Researcher: The surface our nanobody covers is a mix of greasy and strongly basic helix, plus a glycine-containing loop. It belongs to the DNA polymerase beta-like N-terminal domain-containing protein from Dehalococcoidia bacterium. Here are both chains.
Target: MVSNKEIAELFDSMASLLEIKGDSIFKIRAYRRAARIIEQLPTPLEQAIKDGVNLMSIPGIGKAISNKIEEMVSTGKVATYERLKGELSPRNL
Starting nanobody: QVQLQESGGGLVQAGGSLRLSCAASGNLFRFNEVGWYRQAPGKERELVASINRRGSTEYADSVKGRFTISRDNAKNTVYLQMNSLKPEDTAVYYCAAARDYLYSSDDSDDPVTTYWGQGTQVTVSS

Predicted starting complex, target first:
């Protein structure tokens, strides 16, 4: 049920939150690069996971990104994203 | 295990030029991106310039047109050419490199590992 577009949007959102926090540009770009790769994949990631494909075999997709894709597909949420959102509450702004 | 060593800093008058070098102990092609950050006294560290594996570059708005990042793969070195220097450019300049996903790992939540040099001081006098 989770589309590649939704997963890519999650990573773009994470990159945007990190940018607001002034985090490492390399981390920000890693999430954005992952989003672009995912948008261009010919096969739904949910199907790839069901088929037992190792997501780390995709260039630009490492262990941290792969784990977050699997978390999003299985639960609909990514803990790191929820934490980042909480850290940017109105009090922190 | 990667070590980054900056050089080329120093004291220079406004309008002058410096070239910073960052020598890596490992193969720079293993890094997705390499770049330069700077930190002025009392300020947050900020990106100055970066160059990725494909040669694409980015610059902070405050340095566009004055600074040029480049790489020499044969020497395993990244350079920052700094022209038309201003007192506002005074800072400690750090080389940084990022390596993604195939990094050995513990259960890091971060998508990349970033390696930092020790920094080199650039001081621009008026």
């Amino acid at each position: 049920m989770v589309s590649n577009k939704e997963i890519a949007e999650l990573f773009d959102s994470m990159a945007s939150l990190l940018e607001i926090k002034g985090d490492s540009i390399f981390k920000i770009r890693a999430y954005r690069r992952a989003a672009r790769i995912i948008e261009q994949l010919p096969t739904p990631l949910e199907q790839a996971i069901k088929d037992g494909v190792n997501l780390m075999s995709i260039p630009g997709i490492g262990k941290a990104i792969s784990n977050k894709i699997e978390e999003m597909v299985s639960t609909g949420k990514v803990a790191t994203y929820e934490r980042l959102k909480g850290e940017l509450s109105p009090r922190n702004l | 295990q990667v070590q980054l060593q900056e050089s080329g800093g120093g004291l220079v008058q406004a309008g002058g030029s410096l070239r910073l070098s960052c020598a890596a102990s490992g193969n720079l092609f293993r890094f997705n991106e390499v770049g330069w950050y700077r930190q002025a006294p009392g300020k947050e560290r900020e990106l100055v310039a970066s160059i990725n594996r494909r040669g694409s570059t980015e610059y902070a708005d405050s340095v566009k047109g004055r600074f040029t990042i480049s790489r020499d793969n044969a020497k395993n070195t990244v350079y920052l050419q700094m022209n038309s220097l201003k007192p506002e450019d005074t800072a400690v300049y750090y080389c940084a490199a990022a390596r993604d996903y195939l990094y050995s790992s513990d259960d890091s939540d971060d998508p990349v590992t970033t390696y930092w040099g020790q920094g080199t001081q650039v001081t621009v006098s008026s």
Which target residues matter here, and how far can we trust the answers?

Modeller: The target's I25 and F26 form the greasy part. Around them sit the basic K27, R29, R33, K63, K68 and R83, with G60 and G62 in the loop. Everything here, the complexes and the verdicts on binding alike, is computed from models; nothing has been measured.

Researcher: Take the starting nanobody as the current lead. How does F29S+D100Y+Y101D+V112L affect binding? F29 is in CDR1, the rest in CDR3.

Modeller: Down, by prediction, so the start remains the lead. There, D100 forms a salt bridge with target R33, Y101 packs against G60, and V112 lies on F26 and K27; F29 has no steady contact. The variant's model settles on no reliable placement, so no single mutation can be blamed. One plausible factor is that D100Y removes a negative charge facing an arginine.

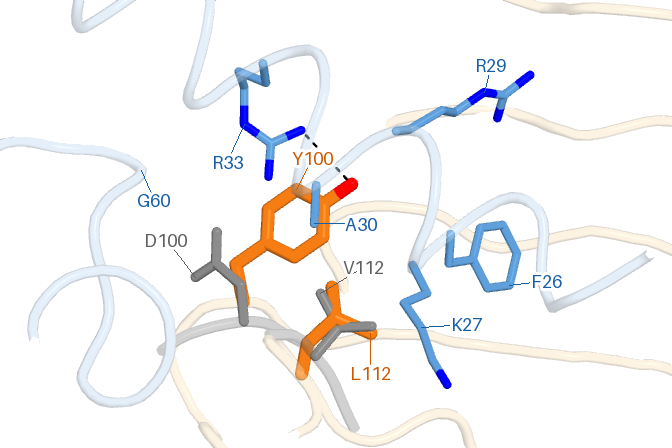
Close-up of V112L and D100Y beside target F26, K27, R29, A30, R33 and G60, with old side chains gray, new ones orange and target residues blue. Each close-up shows one of several predicted models, with close polar atoms joined by dashes; the text goes by what most predictions agree on, which may be fewer bonds.

Researcher: Next, R30I+S50I+Y101D+S104D on that same start. R30 is in CDR1, S50 in CDR2, the others in CDR3. Better, worse or a tie?

Modeller: Better, and by a large predicted margin; this design becomes the current lead. S50 hydrogen-bonds to target R29, whereas I50 packs against I25, F26 and R29. A greasy side chain probably suits that patch better than a small polar one. Y101 gives up its packing on G60, and positions 30 and 104 touch nothing steadily before or after. The four mutations came together, so I50's share is unproven.

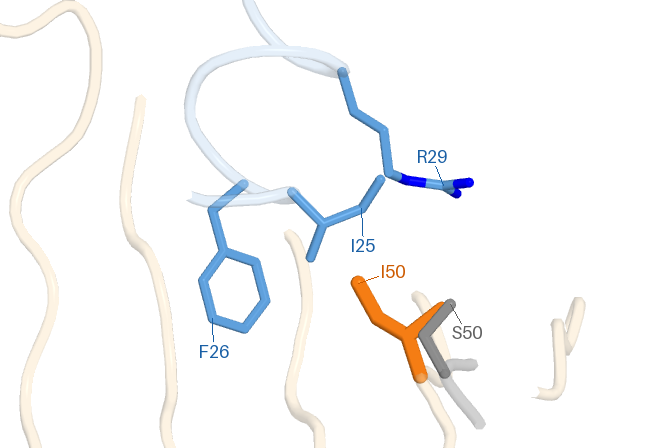
Close-up of S50I beside target I25, F26 and R29.

Researcher: L102Y alone, in CDR3. Would the binder hold the target any differently from the current lead?

Modeller: Yes, more strongly, the prediction says, and Y102 is carried forward. L102 only grazes target M56 and I61. Y102's side chain hydrogen-bonds to the backbone of G60 and packs on I61 and G62. Tyrosine likely helps by pairing an aromatic ring with a polar hydroxyl.

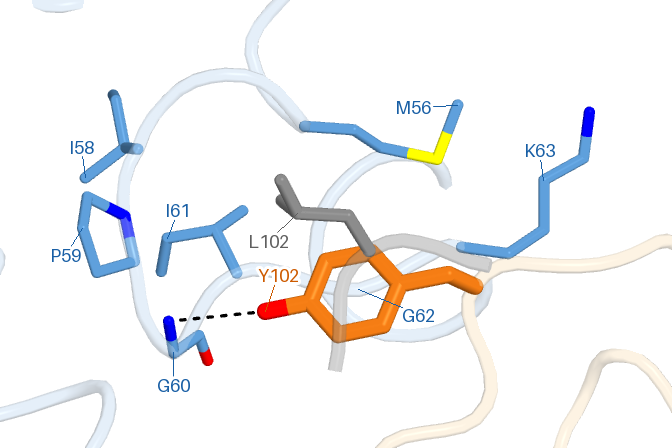
Close-up of L102Y beside target M56, I58, P59, G60, I61, G62 and K63.

Researcher: D100 still pairs with target R33. What do you anticipate for D100I?

Modeller: Essentially no change in predicted binding, so the current lead keeps D100. The salt bridge to R33 goes, and so does N32's packing on R33. In return I100 packs on G60, and D110 gains a salt bridge with K27. Those gains may simply offset the losses.

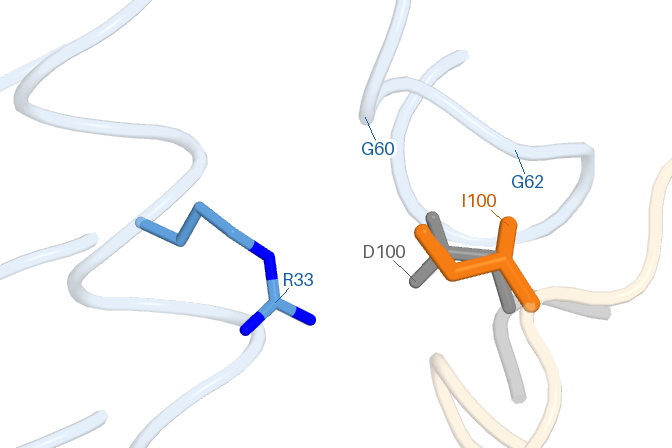
Close-up of D100I beside target R33, G60 and G62.

Researcher: And D104E, which lengthens an acidic CDR3 side chain by one carbon?

Modeller: Complex formation is predicted to be unaffected, and D104 stays. D104 has no steady contact in the current lead, and E104 merely brushes target K63. With the charge unchanged and so little contact, a flat result is unsurprising.

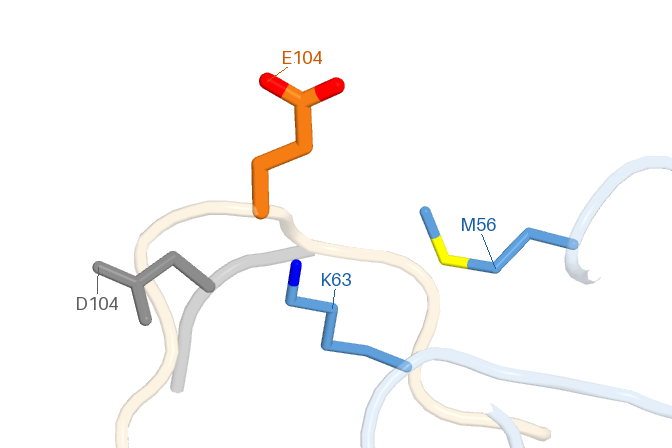
Close-up of D104E beside target M56 and K63.

Researcher: Now E58D+D100I, pairing a CDR2 mutation with the CDR3 one from before. How would binding shift?

Modeller: It would probably not shift, and neither mutation is adopted. E58 has a salt bridge with target R29, while the shorter D58 only skims it. I100 again swaps the R33 salt bridge for packing on G60. I50 also loses its contact with I25, and Y102 its hydrogen bond to G60. The contacts alone would suggest a loss, so they don't explain the tie.

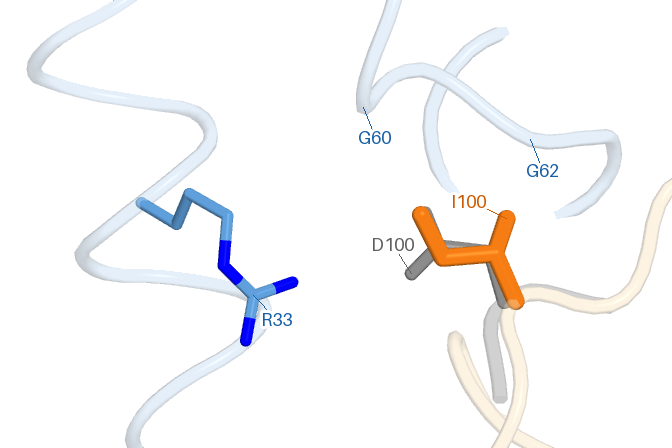
Close-up of D100I, from the design that also carries E58D, beside target R33, G60 and G62.

Researcher: E33D+D110F: a shorter acid in CDR1 and an aromatic in CDR3. Up, down or flat?

Modeller: Down, in the prediction, so the current lead stands. D33 keeps all of E33's contacts: packing on target F26 and R29, salt bridges with R29 and R33. F110 packs on K27, where D110 had only light contact with K27 and A64. Nearby, though, D109 loses its salt bridge and backbone hydrogen bond to K68. That lost charge pairing may matter, but the two mutations can't be separated.

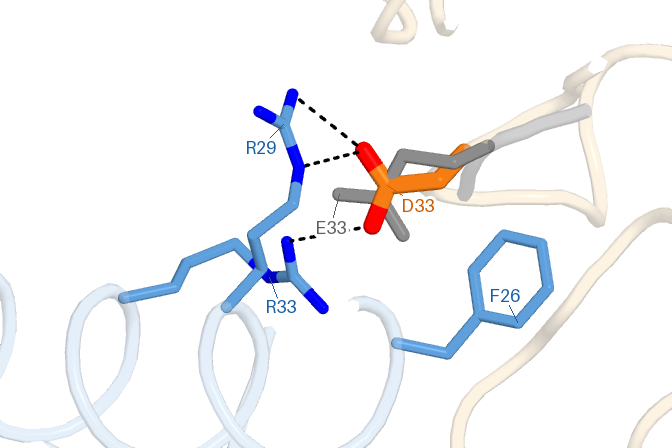
Close-up of E33D beside target F26, R29 and R33.

Researcher: P111E puts an acid in CDR3 near target K27. How would you tag it?

Modeller: Worse, with a large predicted drop; P111 stays. The proline packs on K27, A30, Y31 and I65. With E111 the model finds no dependable pose. A charged side chain is probably a poor match for the greasy part of that pocket, even with a lysine at its edge.

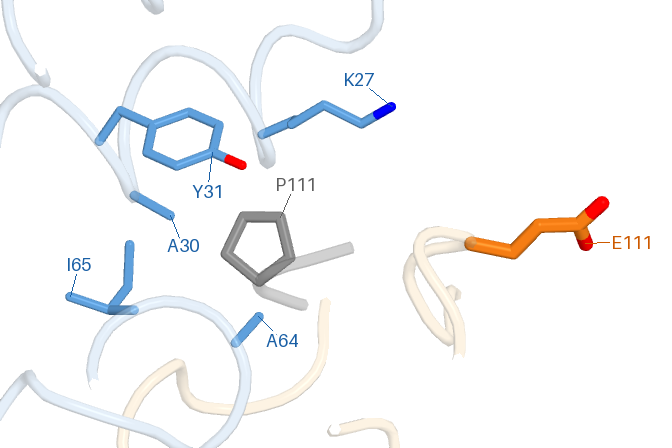
Close-up of P111E, laid onto the earlier design's pose, beside target K27, A30, Y31, A64 and I65.

Researcher: A97Y+Y103W+D110M+T114V, all in CDR3. Would this bind differently from the current lead?

Modeller: Yes, far more weakly by prediction, and none of the four is kept. M110 packs on target K27, V114 holds F26 as T114 did, and W103 grazes K63 just as Y103 did. Y97 loses A97's faint touch on F26. Elsewhere, I50 loses I25 and F26, and Y102 loses its hydrogen bond to G60. Added bulk may have disturbed the loop, but the set doesn't show which mutation is responsible.

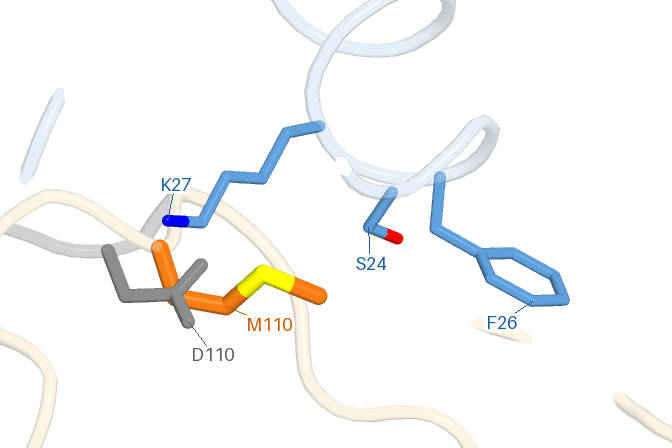
Close-up of D110M beside target S24, F26 and K27.

Researcher: E58D returns, this time with D101S in CDR3. What outcome do you expect?

Modeller: An improvement, according to the prediction, and E58D+D101S becomes the current lead. D58 keeps the salt bridge with target R29, and S101 keeps the backbone-to-backbone hydrogen bond with K63. The backbones of Y103, D104 and D106 now hydrogen-bond to K63 as well. Against that, E33 loses its salt bridge with R29, and Y102 its contacts with G60 and I61. The extra hydrogen bonds may account for the gain, though credit can't be divided between the two.

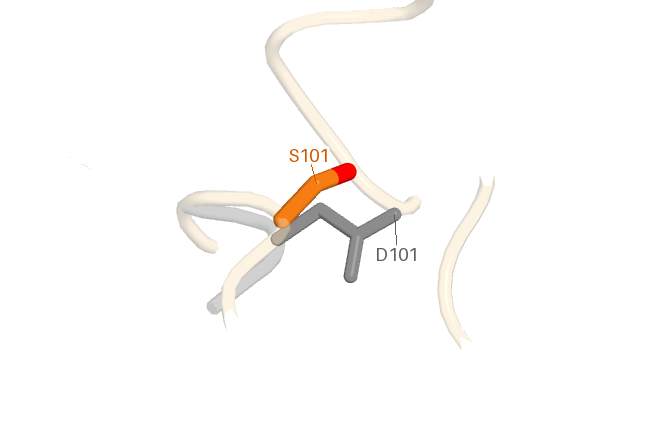
Close-up of D101S, with no target residue near enough to be drawn.

Researcher: D110E, on its own, preserves the charge. Does it favour the complex?

Modeller: Complex formation is predicted to be strongly disfavoured, so D110 remains. D110 itself only lightly touches target K27 and A64, and E110 gives no trustworthy pose. Charge can't be the reason, since it is unchanged. The extra length may not fit, but the contacts don't settle it.

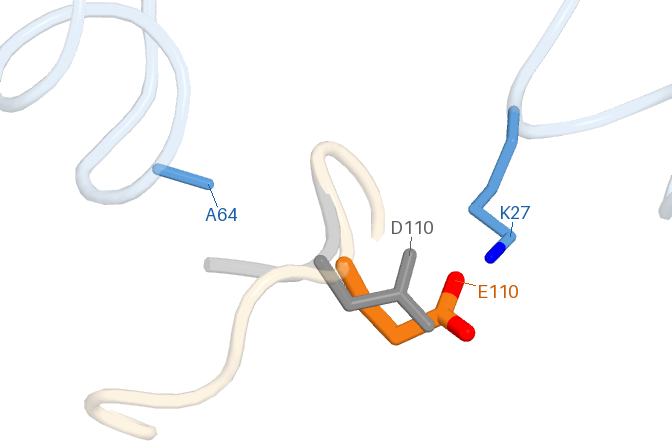
Close-up of D110E beside target K27 and A64.

Researcher: S101Q+D107Q places two glutamines in CDR3. How would binding shift?

Modeller: It would likely weaken, and the current lead is unchanged. S101's backbone bond to target K63 becomes a light touch on K63 and G62, and D107's faint contact with K63 disappears. The backbone bonds from Y103 and D104 to K63 go too, although D110 gains a salt bridge with K27. Losing a negative charge near a lysine may contribute.

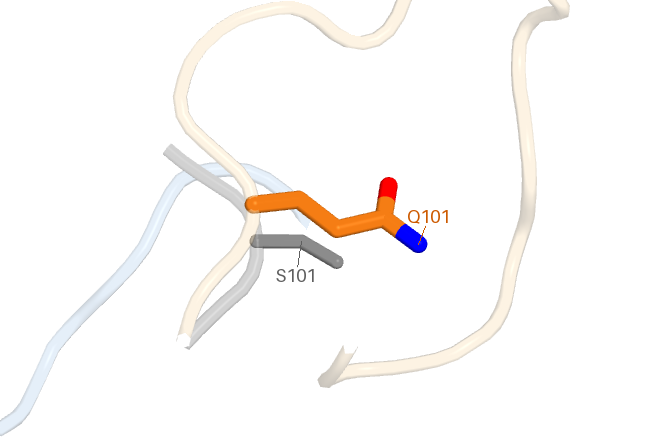
Close-up of S101Q, with no target residue near enough to be drawn.

Researcher: N32E+D104E+D106G+D109E: one CDR1 mutation and three in CDR3. Up, down or flat?

Modeller: Down, as predicted, and all four are dropped. E109 keeps its contacts with target T80 and its backbone bond to K68, but trades the K68 salt bridge for one with R83. E32 only brushes R33, where N32 packed. Backbone bonds to K63 from positions 101, 103, 104 and 106 are all lost, a likely cost that no one mutation can be charged with.

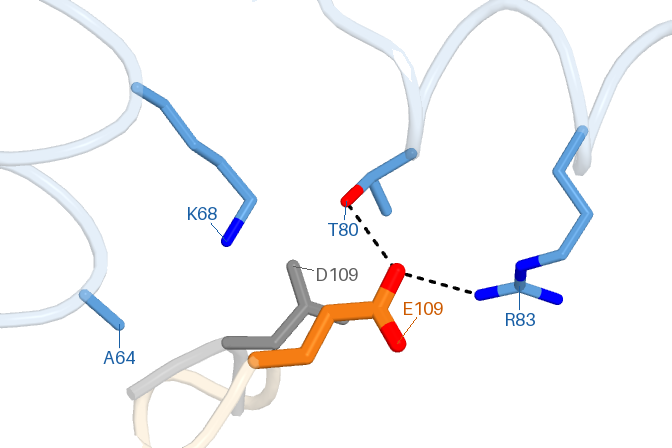
Close-up of D109E beside target A64, K68, T80 and R83.

Researcher: E33Y+Y103L, in CDR1 and CDR3. Better, worse or a tie?

Modeller: Worse, by a wide predicted margin; E33 and Y103 stay. Y33 still packs on target F26 and R29 but can't form E33's salt bridge with R33. The binder's own R53 now sits near R33, like charge facing like. L103 loses the backbone bond to K63. Removing an acid from such a basic patch is a likely part of the problem, though Y103L may share it.

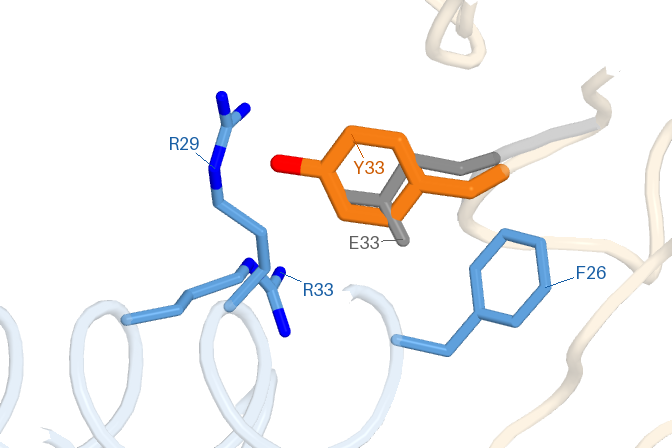
Close-up of E33Y beside target F26, R29 and R33.

Researcher: Back to P111, with a greasy replacement: P111M. Does it bind any differently from the current lead?

Modeller: Yes, much more weakly in the prediction, so the proline stays. Its packing on target K27, A30, Y31 and I65 isn't reliably replaced, as the model again reaches no confident placement. Greasiness alone evidently isn't enough here; proline's rigid, compact shape may be what suits the site.

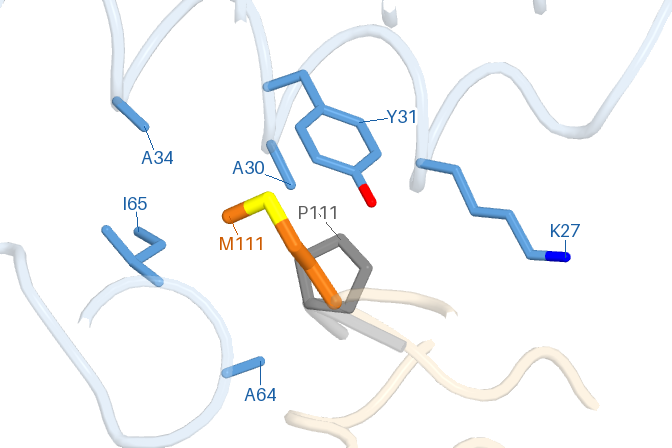
Close-up of P111M beside target K27, A30, Y31, A34, A64 and I65.

Researcher: S101G+Y102K, neighbours in CDR3. What would you anticipate?

Modeller: A decline in predicted binding, and the current lead holds. K102's side chain hydrogen-bonds to the backbone of target M56 and I58 and packs on M56 and G62, more contact than Y102 has. But G101 only brushes K63, and the backbone bonds from Y103 and D104 to K63 are gone. Adding a positive charge to a basic surface may also hurt.

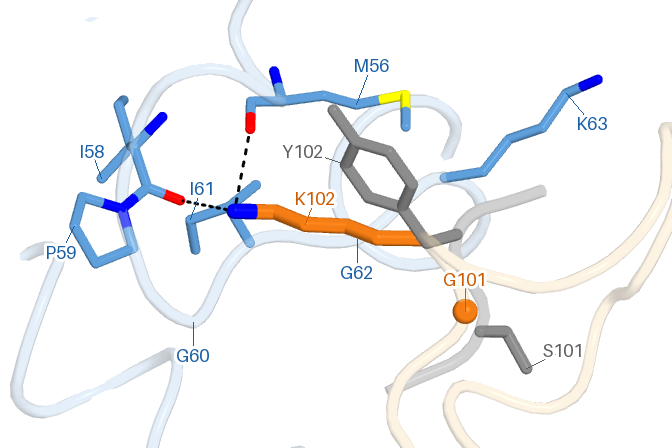
Close-up of Y102K and S101G beside target M56, I58, P59, G60, I61, G62 and K63.

Researcher: So which design finishes best?

Modeller: The one that took on E58D+D101S. Relative to the start it carries R30I, S50I, E58D, Y101S, L102Y and S104D, and its predicted binding is far stronger.
Final nanobody: QVQLQESGGGLVQAGGSLRLSCAASGNLFIFNEVGWYRQAPGKERELVAIINRRGSTDYADSVKGRFTISRDNAKNTVYLQMNSLKPEDTAVYYCAAARDSYYDSDDSDDPVTTYWGQGTQVTVSS

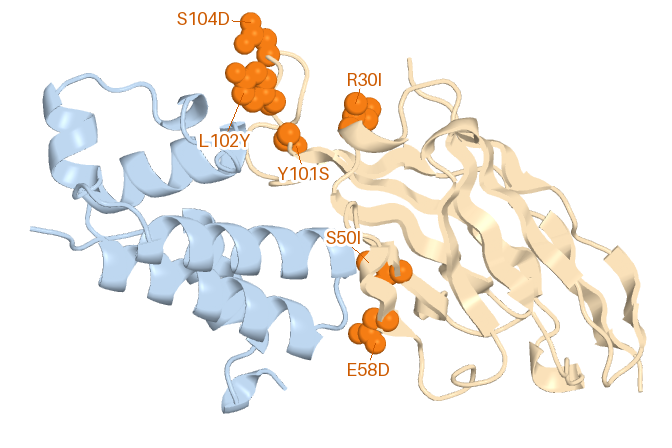
The whole final complex, target pale blue and binder pale orange, with side chains that differ from the start as orange spheres.

Researcher: What does this target want from a binder?

Modeller: The predictions favor a greasy centre ringed by acids. I50 packs on target I25, F26 and R29, though it arrived in a group. P111 is the clearest requirement: glutamate and methionine, each tried alone, both cost a great deal.

For the basic residues, keep acids at 33, 58 and 109, facing R33, R29 and K68. Aspartate and glutamate both look workable at 58; the evidence at 33 and 109 comes only from combinations. Keep aspartate at 110, where glutamate alone fails badly and the larger greasy residues appear only in losing sets.

Tyrosine at 102 helps on its own. Serine at 101 belongs to the best design, where the loop backbone bonds to K63; glutamine and glycine there sit in weaker combinations. Positions 100 and 104 are more forgiving: D100I and D104E each leave predicted binding flat.

Avoid replacing P111, lengthening D110, or stripping acids that face the target's lysines and arginines.